# Reading a minibinder interface on a streptococcal transferase

A tryptophan sits on a helix of the target, a hexapeptide repeat-containing transferase from Streptococcus. The site around it offers an 80-residue minibinder nonpolar leucines, hydroxyl groups, exposed backbone and acidic side chains. The structures here are computed, and every verdict on binding is a prediction drawn from them, with nothing measured.

Target sequence: MWVKDMFILGSGDQGLAVLSIYEGEVEGLVDIFEEGRFIGCKILDKTVLGGLKWFESLLLTLDRKPRAIVAFGDNFKREEIFCSYKNKVEYINVICNSARIFKHSFLGKGNFIGTNVTIQALVEIGDNNIINSGSIVSCNCKIGNNVNISPGVILSGNVKIDDNVFIGAGATVIHNVPENAVVVGTPGKIIKYRSV

Starting binder: SREPKVLVLSEFVAINPDGKEEVVHGLGRVPASRLTKRNIARTIKETAPRLAKVLARKGISNLKYVKYRLANVPEGVKVR

In silico complex, binder last:
Amino acid sequence: MWVKDMFILGSGDQGLAVLSIYEGEVEGLVDIFEEGRFIGCKILDKTVLGGLKWFESLLLTLDRKPRAIVAFGDNFKREEIFCSYKNKVEYINVICNSARIFKHSFLGKGNFIGTNVTIQALVEIGDNNIINSGSIVSCNCKIGNNVNISPGVILSGNVKIDDNVFIGAGATVIHNVPENAVVVGTPGKIIKYRSV
Amino acid sequence: SREPKVLVLSEFVAINPDGKEEVVHGLGRVPASRLTKRNIARTIKETAPRLAKVLARKGISNLKYVKYRLANVPEGVKVR
Repeated sequence: MWVKDMFILGSGDQGLAVLSIYEGEVEGLVDIFEEGRFIGCKILDKTVLGGLKWFESLLLTLDRKPRAIVAFGDNFKREEIFCSYKNKVEYINVICNSARIFKHSFLGKGNFIGTNVTIQALVEIGDNNIINSGSIVSCNCKIGNNVNISPGVILSGNVKIDDNVFIGAGATVIHNVPENAVVVGTPGKIIKYRSV
Repeated sequence: SREPKVLVLSEFVAINPDGKEEVVHGLGRVPASRLTKRNIARTIKETAPRLAKVLARKGISNLKYVKYRLANVPEGVKVR
């Protein structure tokens, strides 16, 4: 059995965001916390189909890797889920049709690119990132994995954003940001580091 | 443009290689315009032998149907 339509791994606000901009077909959403009481609930026109145990059981029966994206804001939880199914699903990018990705930029897999995002030339973006609405990634920026860039962020040219960084809404980032940092403000400043 | 499809989420039990019971799930689709008890039953009946083949390669056997549930049912659509 082959499933062409996408699974959204996550059923909260980020799951709604994915569902609202993805133009392809969605099978449904998966409860990544195994809480059970949300199974059967609707988000827009789609259902929370089951938890992770249900999803893993379904994966045993498929002839091909299903398409998926991890839809959860917290970087460490999103990374955990992404890594758990890395060889069992085909992670896809979900890119709003109003986003603009310039020439010679690279985008890995499992990324969410929101409404009116601009990714300028020679940008390198890894895997499992959230780049939210209205953000601008200037030329030659490098973004690692499991990064969360909130709405309205501006990255200046040649900025490197390491893995698991969180950048708060409206921040303007002009310097490189080391792994696990939380950045807010204009100009962007590191206010703390998060760890597992 | 595409006709809405209702998901038929089937549950089975089987025996894994160490002799323990395991819950296994299948996925079927029925067009909303043809959401009938017959088509639901047909989808489950077609799913079971495909599951059995895939699971047999992993040493999982004795597949028994338990129940189904529906997902993505459009507003106002009922099983006929």

At the start, binder Leu9 and His25 rest against that tryptophan, target Trp54. The binder's helix meets target Leu60 and Thr61, while its third strand and the following loop reach target Lys42, Thr47 and Leu49. Each step makes one or two swaps in the parent, the best binder so far.

## The loops and neighboring strands

Step 1 swaps isoleucine 60 to phenylalanine, and predicted affinity rises sharply. In this binder loop, isoleucine has no lasting contact, and the ring only grazes target Leu60. Elsewhere, binder Val24 and Leu55 settle against target Thr61, while binder Val23 and His25 give up some contact with target Ser57. The larger side chain may therefore act indirectly, by changing how its neighbors sit. This variant becomes the parent.

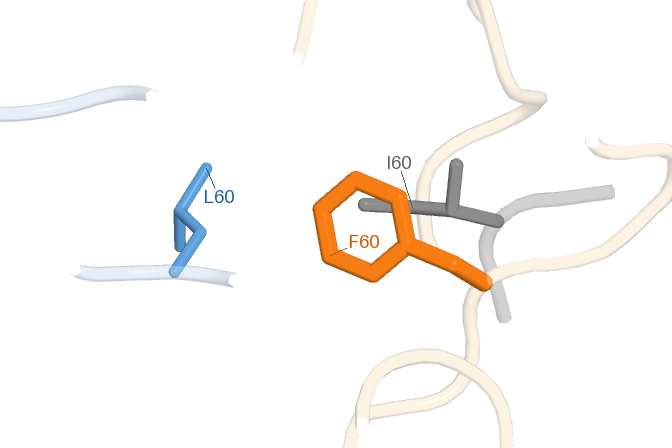
Isoleucine 60 to phenylalanine beside target Leu60, with the old side chain gray, the new one orange and the target blue. Here and below, any dashes link polar atoms that lie close in one sampled model; the text follows the consensus of the predictions, so the two can differ.

Step 2 changes alanine 71 to histidine and valine 73 to tryptophan, and the design is predicted to bind much more weakly. On the third strand, histidine keeps alanine's contact with target Thr47 and adds Leu49. In the loop, tryptophan loses valine's backbone hydrogen bond to target Lys42, and binder Asn72 leaves target Lys46. Added bulk may displace this segment, though neither swap can be blamed alone. The parent stays.

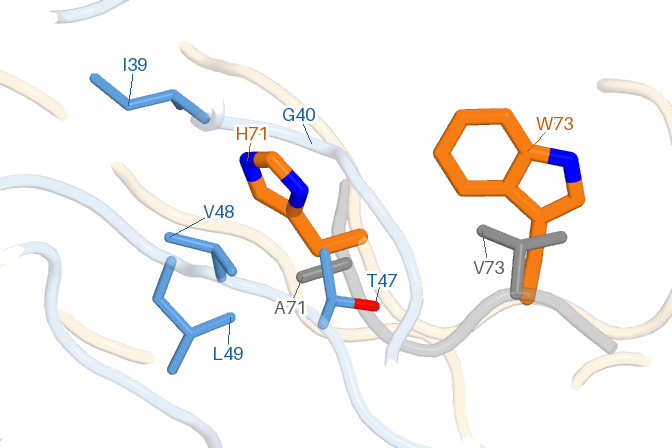
Alanine 71 to histidine and valine 73 to tryptophan, with target Ile39, Gly40, Thr47, Val48 and Leu49.

In step 3, leucine 9 to isoleucine leaves predicted affinity about the same. Either side chain reaches from the first strand to target Leu49 and Trp54, so this nonpolar patch seems to accept both branching patterns. Leucine is retained.

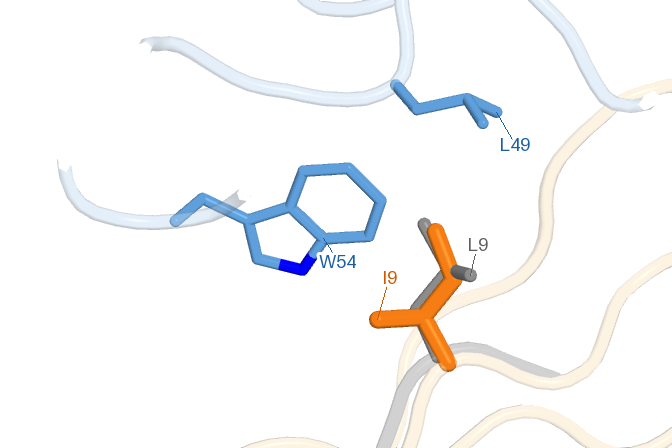
Leucine 9 to isoleucine, with target Leu49 and Trp54.

## Along the target helix

Step 4, lysine 58 to serine, is expected to reduce affinity greatly. Lysine extends from the binder helix to hydrogen bond with the backbone of target Leu60. Serine holds no stable contact, and binder Val24 also parts from target Thr61. Both side chains can donate a hydrogen bond, so the likely difference is reach. The parent keeps lysine.

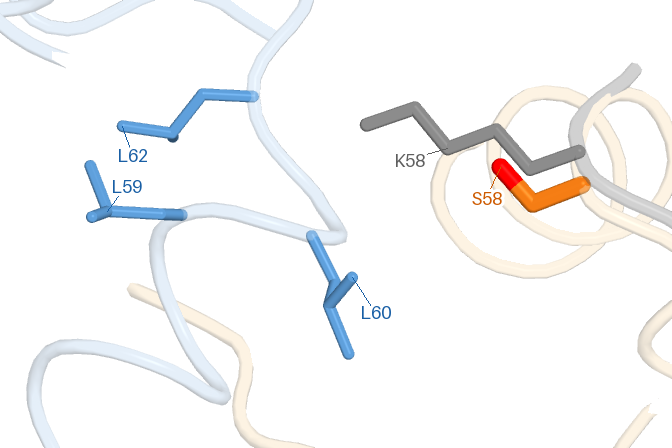
Lysine 58 to serine, with target Leu59, Leu60 and Leu62.

Step 5 combines histidine 25 to methionine with lysine 58 to methionine, and predicted affinity falls steeply. On the second strand, Met25 still meets target Trp54 and adds nonpolar contact with Ser57 and Leu58, but histidine's side-chain hydrogen bond to Ser57 is gone. Binder Met58 merely brushes target Leu60, and binder Val54 and Leu55 lose target Thr61. Methionine has length but no donor group, which suggests that extra packing cannot replace these polar links. Neither swap is kept.

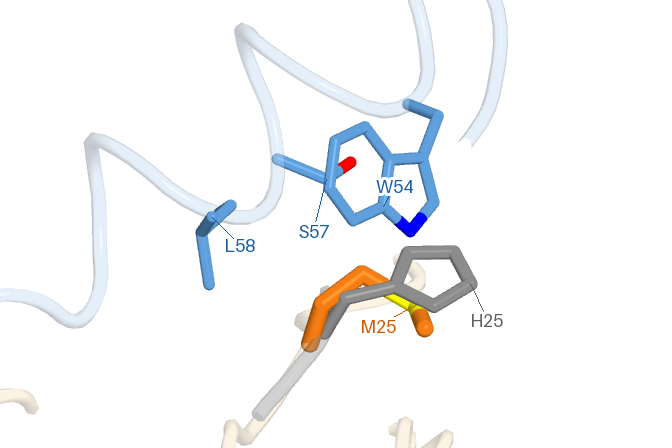
Histidine 25 to methionine, with target Trp54, Ser57 and Leu58.

## Around the first two strands

With leucine 7 to serine and glutamate 22 to glutamine, step 6 is predicted to stabilize the complex. On the first strand, leucine's contact with target Leu49 gives way to a serine hydrogen bond with target Glu27. Position 22, on the second strand, skims target Leu60 before and after. Binder Arg29 gains a salt bridge to target Asp5, and binder Leu27 trades target Leu58 for Val3. A hydroxyl suits an acidic partner, but removing glutamate's charge could also contribute. Both swaps enter the parent.

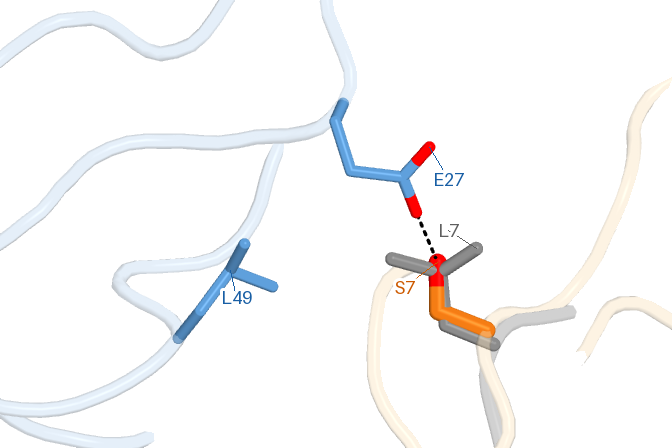
Leucine 7 to serine, with target Glu27 and Leu49.

Step 7 swaps histidine 25 to leucine and leucine 51 to serine, and predicted affinity falls. Binder Leu25 keeps the backbone hydrogen bonds and lies against target Trp54, Ser57 and Leu58, yet its side chain cannot bond to Ser57. In the binder helix, Ser51 touches target Thr61 as leucine does, while binder Leu9 loses target Leu49. The missing hydrogen bond is a plausible cause, although the pairing leaves this open. The parent is unchanged.

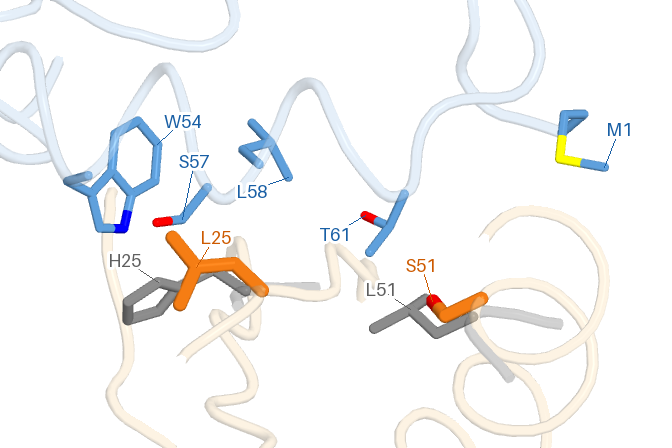
Histidine 25 to leucine and leucine 51 to serine, with target Met1, Trp54, Ser57, Leu58 and Thr61.

Leucine 27 to isoleucine, in step 8, makes no appreciable difference to predicted binding. This second-strand position stays against target Glu27 and exchanges target Met1 and Val3 for Leu58. One nonpolar surface apparently compensates for another, and leucine remains.

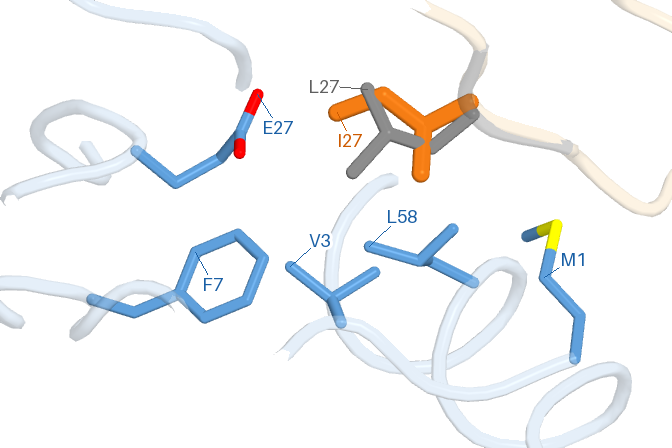
Leucine 27 to isoleucine, with target Met1, Val3, Phe7, Glu27 and Leu58.

## The binder helix and the edges of the site

Step 9 pairs arginine 2 to lysine with leucine 51 to alanine, and the design is predicted to bind more tightly. Neither the parent's arginine nor the lysine holds the target from this loop. Alanine preserves leucine's contact with target Thr61, and binder Val54 gains target Leu62, although binder Arg57 loses a salt bridge to target Asp63. A small, helix-favoring residue may let the helix settle, but the contacts do not clearly explain the gain. Both swaps are carried forward.

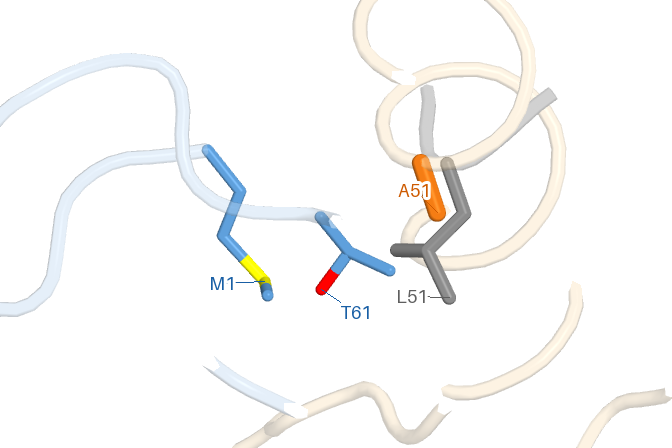
Leucine 51 to alanine, with target Met1 and Thr61.

Step 10 changes alanine 71 to glycine, and predicted affinity holds level. Without the methyl group, firm contact with target Thr47 fades to a light touch on Thr47 and Leu49, and binder Arg50 leaves target Met1. The methyl seems to contribute little, but removing it brings no advantage, so alanine stays.

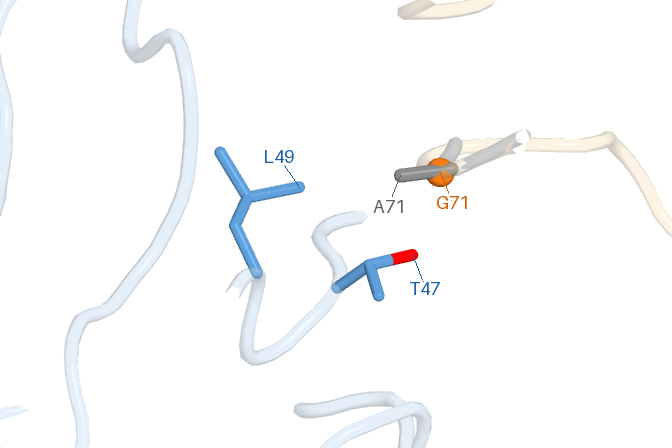
Alanine 71 to glycine, with target Thr47 and Leu49.

In step 11, leucine 35 to valine and valine 54 to threonine are expected to leave affinity much as it is. Binder position 35 lies in a loop, with no persistent target contact in either form. In the helix, threonine keeps valine's contact with target Thr61 but loses Leu62 and Asp63, while binder Leu27 picks up target Leu58. These changes may offset each other, and the pair is set aside.

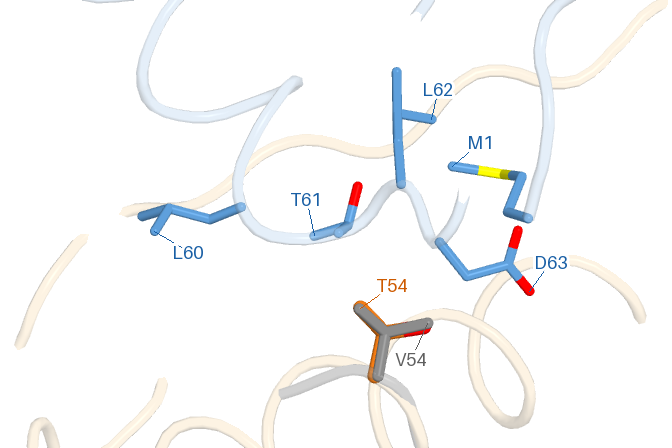
Valine 54 to threonine, with target Met1, Leu60, Thr61, Leu62 and Asp63.

Step 12 swaps valine 23 to isoleucine and arginine 57 to lysine, with essentially no change in predicted stability. Second-strand position 23 only grazes target Ser57 either way. In the helix, lysine drops arginine's faint contact with target Asp63, and binder Leu27 again gains target Leu58. Conservative swaps at such marginal contacts seem to matter little. The parent stands.

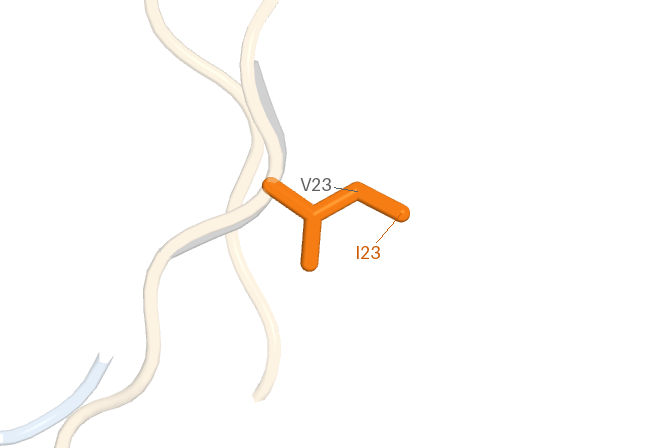
Valine 23 to isoleucine, with no target residue close enough to be drawn.

Step 13 brings leucine 35 to valine together with valine 54 to isoleucine, and the design is predicted to bind about as tightly as the parent. Position 35 still does not engage the target. Isoleucine covers target Thr61, Leu62 and Asp63 just as valine does, so its extra carbon finds no new partner, and binder Arg50 loses target Met1. Neither swap is adopted.

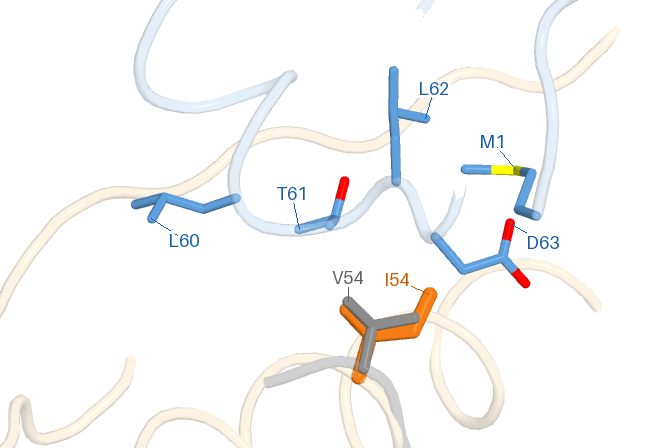
Valine 54 to isoleucine, with target Met1, Leu60, Thr61, Leu62 and Asp63.

## Where the second strand and helix meet the target

In step 14, glycine 26 to methionine and leucine 55 to methionine are predicted to destabilize the complex. On the strand, glycine's faint contacts with target Leu58 and Thr61 become a firmer one with Thr61. In the helix, Met55 keeps target Thr61 but loses Leu60, which binder Phe60 now presses against. The backbone hydrogen bonding between binder His25 and target Ser57 also rearranges. Crowding near target Thr61 is one possible reading, and both swaps are dropped.

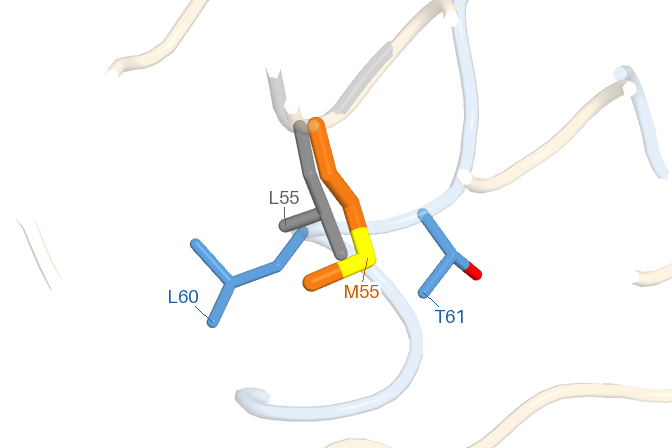
Leucine 55 to methionine, with target Leu60 and Thr61.

Step 15 changes histidine 25 to serine and leucine 55 to valine, and predicted affinity falls a long way. Serine still hydrogen bonds to target Ser57 and touches Leu58, but it does not reach Trp54. Valine loses leucine's hold on target Leu60 and Thr61, and binder Val24 and Ala51 also leave Thr61. New contacts from binder Val54 and Arg57 to target Leu60 evidently do not compensate. The shorter side chains probably leave this region underfilled, though their shares cannot be separated. The parent is retained.

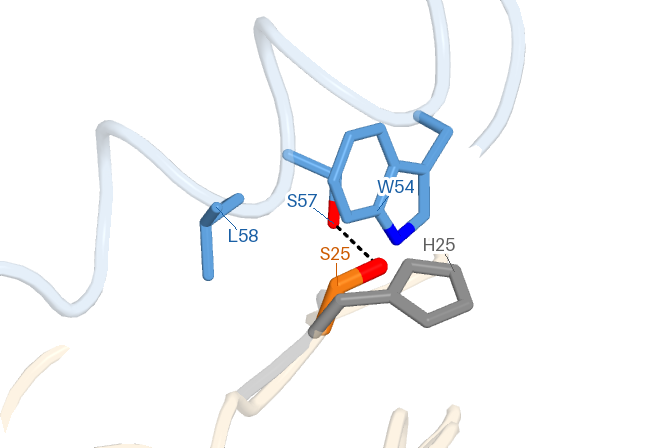
Histidine 25 to serine, with target Trp54, Ser57 and Leu58.

## The interface as a whole

The best design overall is the parent from step 9, carrying Lys2, Ser7, Gln22, Ala51 and Phe60. It is predicted to bind much more tightly than the start, and its interface is modeled with confidence.

Final binder: SKEPKVSVLSEFVAINPDGKEQVVHGLGRVPASRLTKRNIARTIKETAPRAAKVLARKGFSNLKYVKYRLANVPEGVKVR

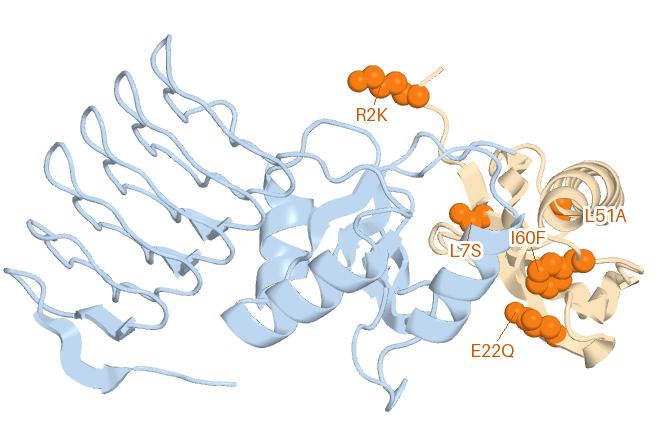
The final complex, with the target pale blue, the binder pale orange and side chains that differ from the start as orange spheres.

The predictions favor a binder that meets the target helix with both hydrogen bonds and close packing. Binder position 58 calls for a long donor such as lysine, reaching the backbone of target Leu60. At position 25, histidine both touches target Trp54 and bonds to Ser57, a combination none of its replacements achieves, though each comes with a second swap. Around these, the favored binder has phenylalanine at 60, leucine at 55, alanine at 51, glycine at 26 and a branched nonpolar residue at 9.

Toward target Asp5 and Glu27, the favored design presents a hydroxyl and a positive charge, from binder Ser7 and Arg29. Binder Arg69 and Asn72 supply further hydrogen bonds, but no step tests them. Positions 23, 27, 35, 54 and 57 tolerate the similarly sized residues tried. The predictions argue against shortening binder Lys58 or removing its donor group, against shrinking positions 25 and 55 together, and against adding bulky rings at both 71 and 73.